# Tuning a minibinder for UPF0102 protein COW36_15405

The target is the bacterial UPF0102 protein COW36_15405.

Target sequence: MSSLSETNQRKLGNTGESLARSWLESQGYVCLAQNVYTRQGELDLVMQEGETLVFVEVKLRRSARQGSPLEAITPLKQSRLIQAARYYLFKHPHQGPLRFDALGLQKQSDGTLVYTHIKNAIQSD

Starting binder sequence: DPERYSREEVRRLLRARLEAEGVPDPEAVIDRILETPGPGEASFPARQIAALLRNPNILRLFIIAQ

Backbone model:
Amino acid sequence: MSSLSETNQRKLGNTGESLARSWLESQGYVCLAQNVYTRQGELDLVMQEGETLVFVEVKLRRSARQGSPLEAITPLKQSRLIQAARYYLFKHPHQGPLRFDALGLQKQSDGTLVYTHIKNAIQSD
Amino acid sequence: DPERYSREEVRRLLRARLEAEGVPDPEAVIDRILETPGPGEASFPARQIAALLRNPNILRLFIIAQ
């Protein structure tokens, strides 16, 4: 209904996830959900690549001086992501494979973004 | 969907499935599944339980101890 102003504020507040979503869509992914909240944590993006349901953790770095966007997901974060995914899948069953990815966004000095996509950042098999 | 399983029926179905796969602590896995929608749920939609039973990828996500 009143989507224009709310969309602008949500876009500003969720710029990293929204950029990540758009990039993944350009790579052939379909977005099923964004910023899913559960008791155990948040799922940044729930995407589908073919038959695979992919939970994507988005990592944003503002400058080259910060650590690599490829840094490993901590064991605590891995546990929270798995628990959030369990909740999602109980509510939205999926018949195909599951995967947990990380997508790093790094802003370059010229203002451009570099995307680094790590498939299977958490082993779930 | 009018059909729902009681907590005991779900435990029985899941135990049979997990024991058939050789899972070492099926009760811990069942507890994780039963508490996922919220604490103290008395009954569960049958189609959600059937989806868990027929999808080894979802079931494996619950088998890992996280």

All structures and binding outcomes here are computed predictions, so experiments might show something different.

## Step 1: What do Glu8→Asp, Phe44→Pro and Gln48→Asn do to the binder?

Result: The variant ranks far worse than its parent, the starting design. Binder Phe44 and Gln48 originally rest against target Phe90, while Glu8 has no steady contact. The variant cannot be placed reliably on the target, and this step alone cannot assign blame.

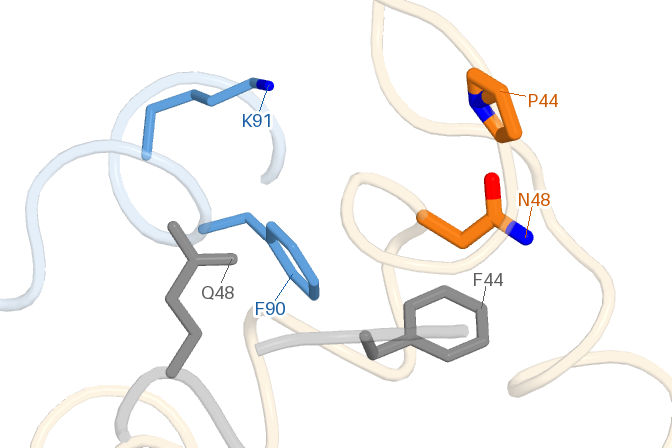
Gln48→Asn and Phe44→Pro are overlaid on the parent's pose near target Phe90 and Lys91, with old side chains gray, new ones orange and target residues blue. The close-ups each come from a single predicted structure, whose polar contacts are dashed; the text follows the consensus of the predictions, so the two can differ.

## Step 2: What about Phe44→Pro alone?

Result: It also ranks far lower, again without a reliable binding position. Proline removes an aromatic partner for target Phe90 and lacks the backbone NH that strands use for pairing, so it probably harms both the contact and the binder's second strand.

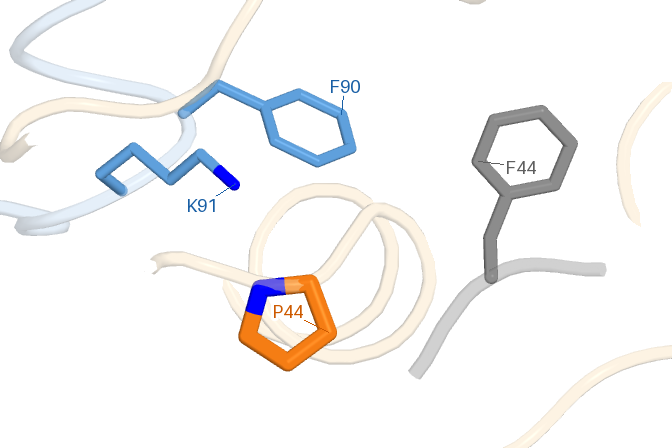
Phe44→Pro is overlaid on the parent's pose beside target Phe90 and Lys91.

## Step 3: How do Pro37→Ala, Gln48→Asn and Asn57→Ala fare?

Result: This design ranks better and becomes the parent. In the binder's third helix, the shorter Asn48 still touches target Phe90 and adds a hydrogen bond to its backbone. Binder Ala37 and Ala57 keep their predecessors' contacts with target Phe90 and Leu98, respectively.

Elsewhere, binder Leu61 gains target Leu98, while binder Thr36 loses target Phe90. The new hydrogen bond may help, though no substitution can be credited alone.

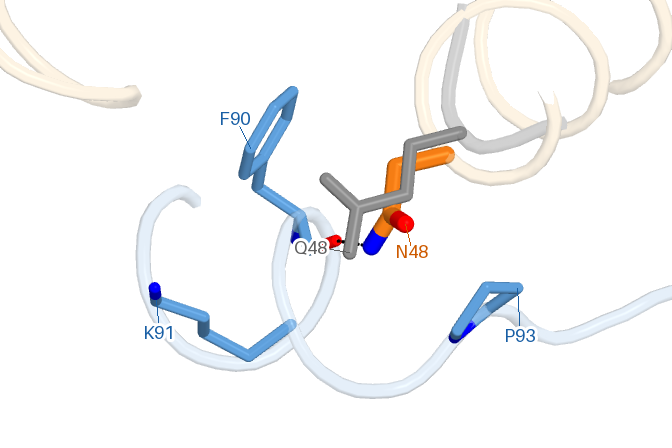
Gln48→Asn appears with target Phe90, Lys91 and Pro93.

## Step 4: What happens with Arg54→Tyr, Leu61→Gln and Ile64→Val?

Result: A much weaker binder is expected, and its placement is uncertain. The parent's Leu61 nestles among target Ile82, Ala85, Arg86, Leu98 and Phe100. Binder Ile64 also meets target Ile82, whereas binder Arg54 only grazes target Gln95. Polar glutamine in leucine's largely hydrophobic site is a plausible cause.

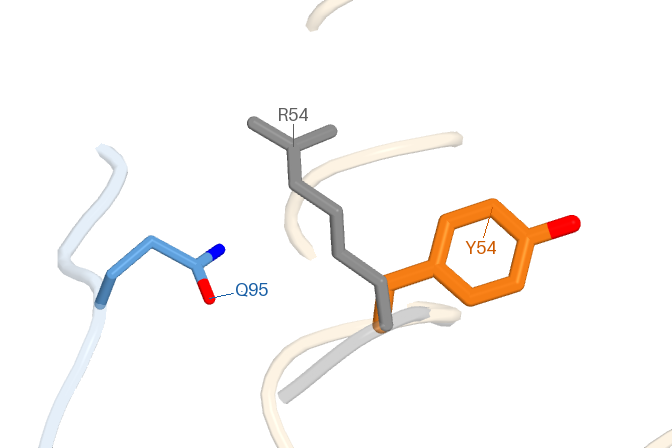
Arg54→Tyr is overlaid on the parent's pose near target Gln95.

## Step 5: What does Arg32→Gln change?

Result: The design ranks far worse. Arg32, in the binder's second helix, lies near the similarly positive target Arg86, and glutamine replaces that pairing with a hydrogen bond. However, binder Ile64 loses its backbone hydrogen bond to the same arginine, and binder Gln66 loses contact with target Ile82. The local gain apparently comes at the expense of the binder's tail.

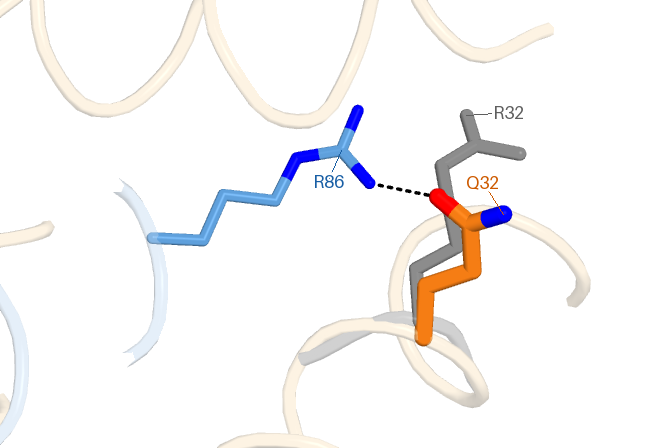
Arg32→Gln is shown beside target Arg86.

## Step 6: Where do Asn48→Gly, Phe62→Met and Gln66→Asn lead?

Result: They rank far below the parent, with no dependable bound arrangement. Glycine removes the side chain meeting target Phe90, methionine replaces a ring lying against target Arg86, and asparagine shortens a residue touching target Ile82. Any of these could contribute.

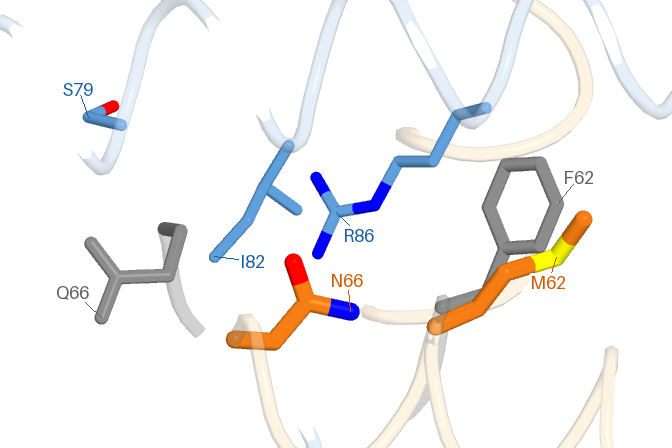
Gln66→Asn and Phe62→Met are overlaid on the parent's pose near target Ser79, Ile82 and Arg86.

## Step 7: How does Arg54→Gly compare?

Result: It is expected to be a stronger binder and is carried forward. Arg54, in the binder's third helix, only brushes target Gln95, and glycine makes no lasting contact. Binder Arg32 now settles against target Arg86, but the contacts do not clearly explain the gain.

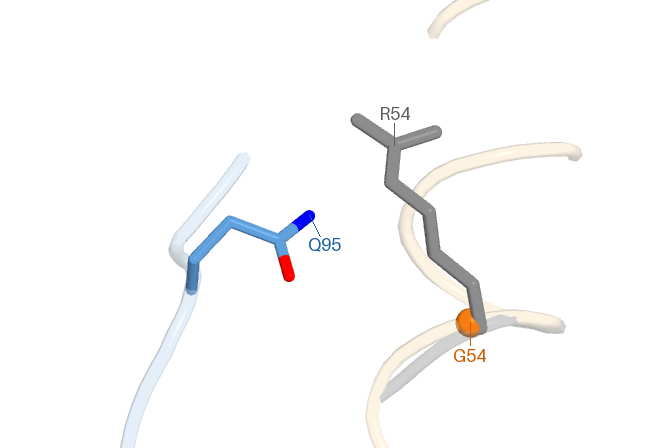
Arg54→Gly appears near target Gln95.

## Step 8: What comes of Arg60→Trp, Leu61→Lys and Phe62→Met?

Result: The ranking is far lower, and no convincing complex emerges. In the parent's fourth helix, Arg60 touches the oppositely charged target Asp125, Leu61 occupies the hydrophobic patch, and Phe62 leans on target Arg86. Burying lysine's charge in that patch is probably costly, although the other substitutions may matter too.

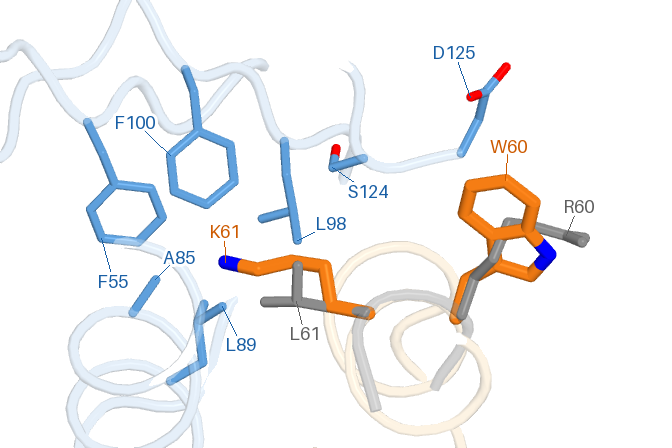
Leu61→Lys and Arg60→Trp are overlaid on the parent's pose, with target residues including Ala85, Leu98, Phe100 and Asp125.

## Step 9: What if Phe44→Pro is paired with Gln66→Asn?

Result: This pair ranks far worse. Binder Pro44 hardly reaches target Phe90. Binder Asn66 hydrogen-bonds to target Arg86, but lacks glutamine's backbone bond to it and its contacts with target Ser79 and Ile82. Given step 2, proline could account for the drop by itself.

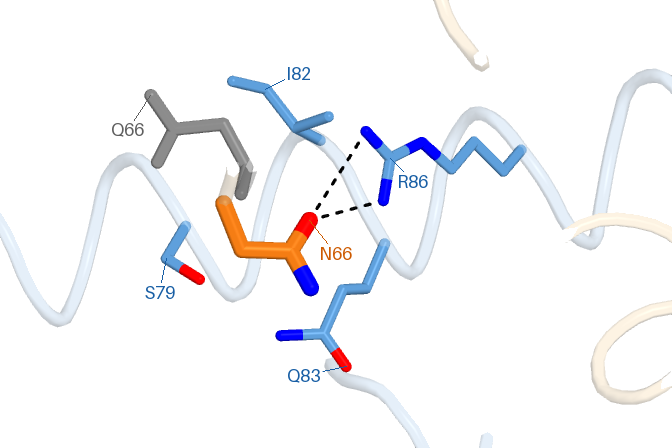
Gln66→Asn is shown with target Ser79, Ile82, Gln83 and Arg86.

## Step 10: What is the effect of Ala51→Gly and Ile64→Met?

Result: The variant ranks higher and takes over as parent. Binder Gly51 retains only a trace of alanine's contact with target Pro93. In the binder's tail, Met64 keeps the backbone hydrogen bond to target Arg86 and lies against target Ser124 instead of Ile82. Flexible, unbranched methionine may fit this spot more comfortably, but neither substitution is tested separately.

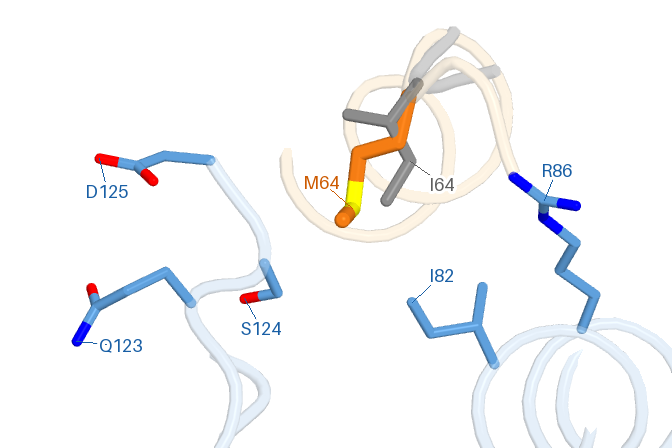
Ile64→Met appears with target Ile82, Arg86, Gln123, Ser124 and Asp125.

## Step 11: How does Thr36→Val fare?

Result: It ranks about the same, so the parent stays. Valine touches target Arg86 and Tyr87 just as the similarly shaped threonine does, suggesting that the hydroxyl matters little. Binder Met64 loses its contact with target Ser124 at no evident cost.

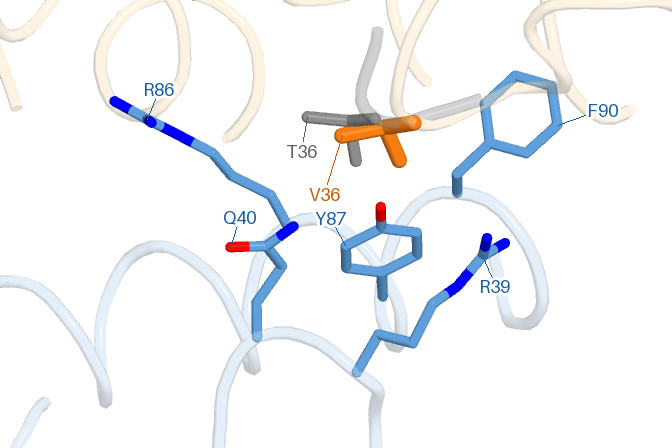
Thr36→Val is shown with target Arg39, Gln40, Arg86, Tyr87 and Phe90.

## Step 12: What about Ala37→Met with Arg47→Leu?

Result: Together they rank far lower. Binder Met37 still meets target Phe90, but binder Ile49 no longer does, and binder Leu47 loses arginine's faint contact with target Pro93. The bulkier methionine may disturb the fit around the target's ring, though its effect is not isolated.

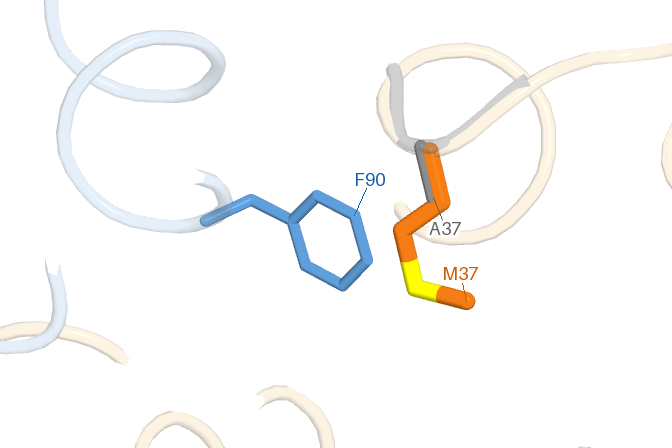
Ala37→Met appears beside target Phe90.

## Step 13: What do Ile49→Val, Ile58→Gln and Met64→Phe bring?

Result: The design is expected to be a far weaker binder. Its smaller Val49 scarcely reaches target Phe90, while its Gln58 stays against target Leu89 and adds a hydrogen bond to that residue's backbone. Binder Phe64 has no steady contact; neighbouring Ala65 takes over the backbone bond to target Arg86 and touches target Ile82. The new bonds seem unable to offset a poorer hydrophobic fit.

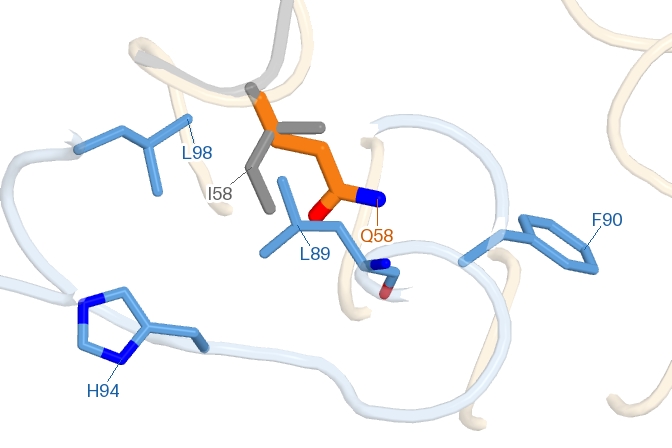
Ile58→Gln is shown with target Leu89, Phe90, His94 and Leu98.

## Step 14: What does Phe62→Asp do?

Result: It ranks far worse, and the binder has no well-defined place on the target. A negative charge looks attractive beside target Arg86, but the parent's ring offers a broad surface for arginine to lie against. That surface may matter more than charge pairing.

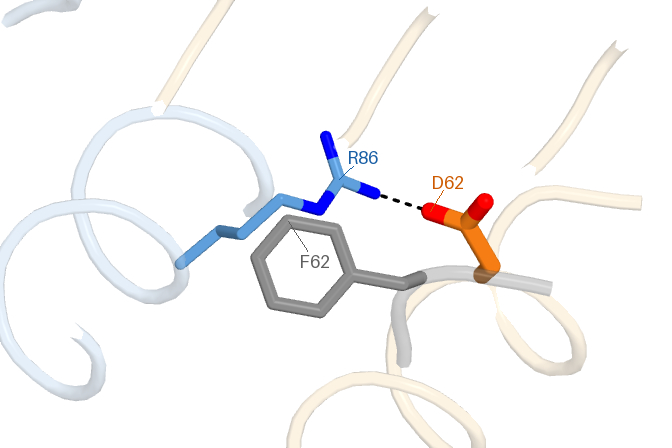
Phe62→Asp is overlaid on the parent's pose beside target Arg86.

## Step 15: How does Ile58→Phe compare?

Result: The variant falls far lower in rank. Binder Phe58 keeps isoleucine's contact with target Leu89 and also reaches target Phe90. Binder Thr36, Leu52 and Phe62 gain contact with that target ring too, while binder Phe44 and Ile49 lose it. The larger side chain appears to rearrange a cluster that already fits well.

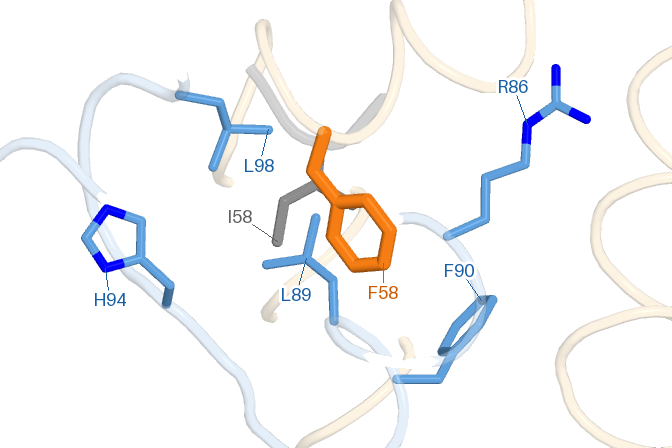
Ile58→Phe appears with target Arg86, Leu89, Phe90, His94 and Leu98.

## Step 16: What happens with Phe62→Glu?

Result: Much weaker binding is expected, with no trustworthy placement. Glutamate reaches farther than aspartate yet also fails to replace the ring against target Arg86, suggesting that aspartate's short reach is not the main problem in step 14.

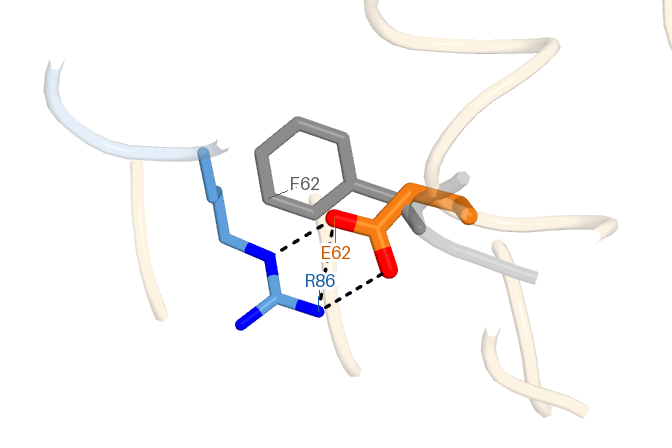
Phe62→Glu is overlaid on the parent's pose near target Arg86.

## Step 17: Where do Ala57→Asp, Phe62→Gln and Met64→Asn lead?

Result: This combination ranks far worse. Binder Gln62 and Asn64 add hydrogen bonds to the target backbone at Arg86 and Ser124, respectively, and binder Ile58 gains target His94 and Leu98. However, binder Asp57 sets a charge against hydrophobic target Leu98, and binder Leu61 loses target Ala85. Polar groups must shed water to enter an interface, and these bonds may not repay that cost.

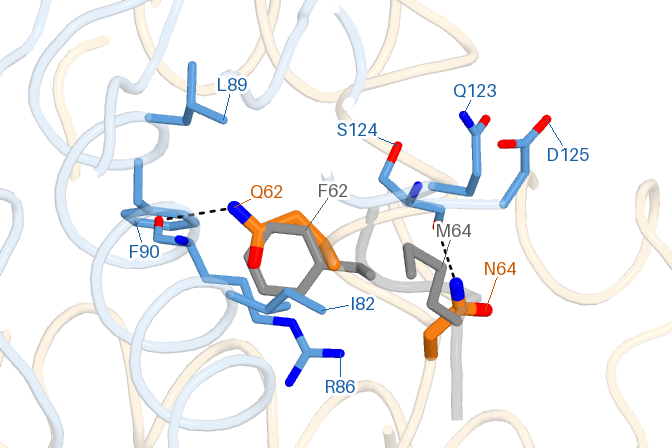
Met64→Asn and Phe62→Gln are shown with target residues including Arg86, Leu89, Phe90 and Ser124.

## The best design

The design from step 10 is the best overall and ranks far better than the start. It carries Pro37→Ala, Gln48→Asn, Ala51→Gly, Arg54→Gly, Asn57→Ala and Ile64→Met.

Final binder sequence: DPERYSREEVRRLLRARLEAEGVPDPEAVIDRILETAGPGEASFPARNIAGLLGNPAILRLFIMAQ

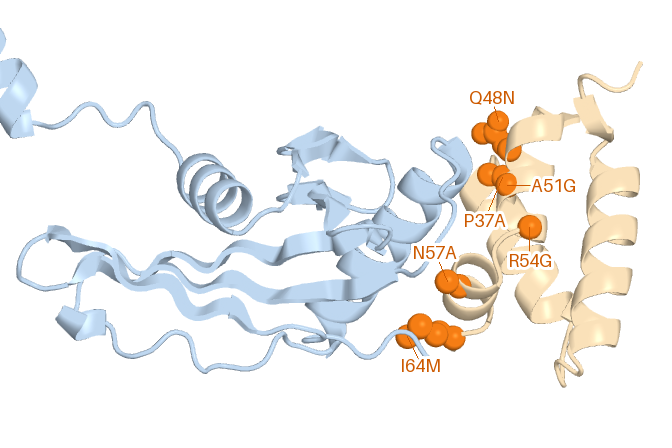
The final complex shows the target in pale blue and the binder in pale orange, with side chains that differ from the start as orange spheres.

## What this target wants

The predictions favor a snug, mostly hydrophobic cluster around target Phe90, formed by the binder's small Ala37, aromatic Phe44 and aliphatic Ile49, with Asn48 bonding to the target backbone. They also favor aliphatic binder Ile58 against target Leu89, and binder Leu61 among target Ile82, Ala85, Leu98 and Phe100. The evidence for binder positions 37, 48, 49 and 61 comes only from combined substitutions.

Around target Arg86, the favored binder keeps Arg32, aromatic Phe62 and backbone hydrogen bonds from Met64 and Gln66. Elsewhere on the binder, glycine outranks arginine at position 54, and position 36 accepts threonine or valine.

The predictions argue against proline at binder position 44, acids at 62, phenylalanine at 58, glutamine at 32 and, less directly, polar or charged residues at 61. An added hydrogen bond or contact looks most promising when the existing fit around target Arg86 and Phe90 stays largely intact.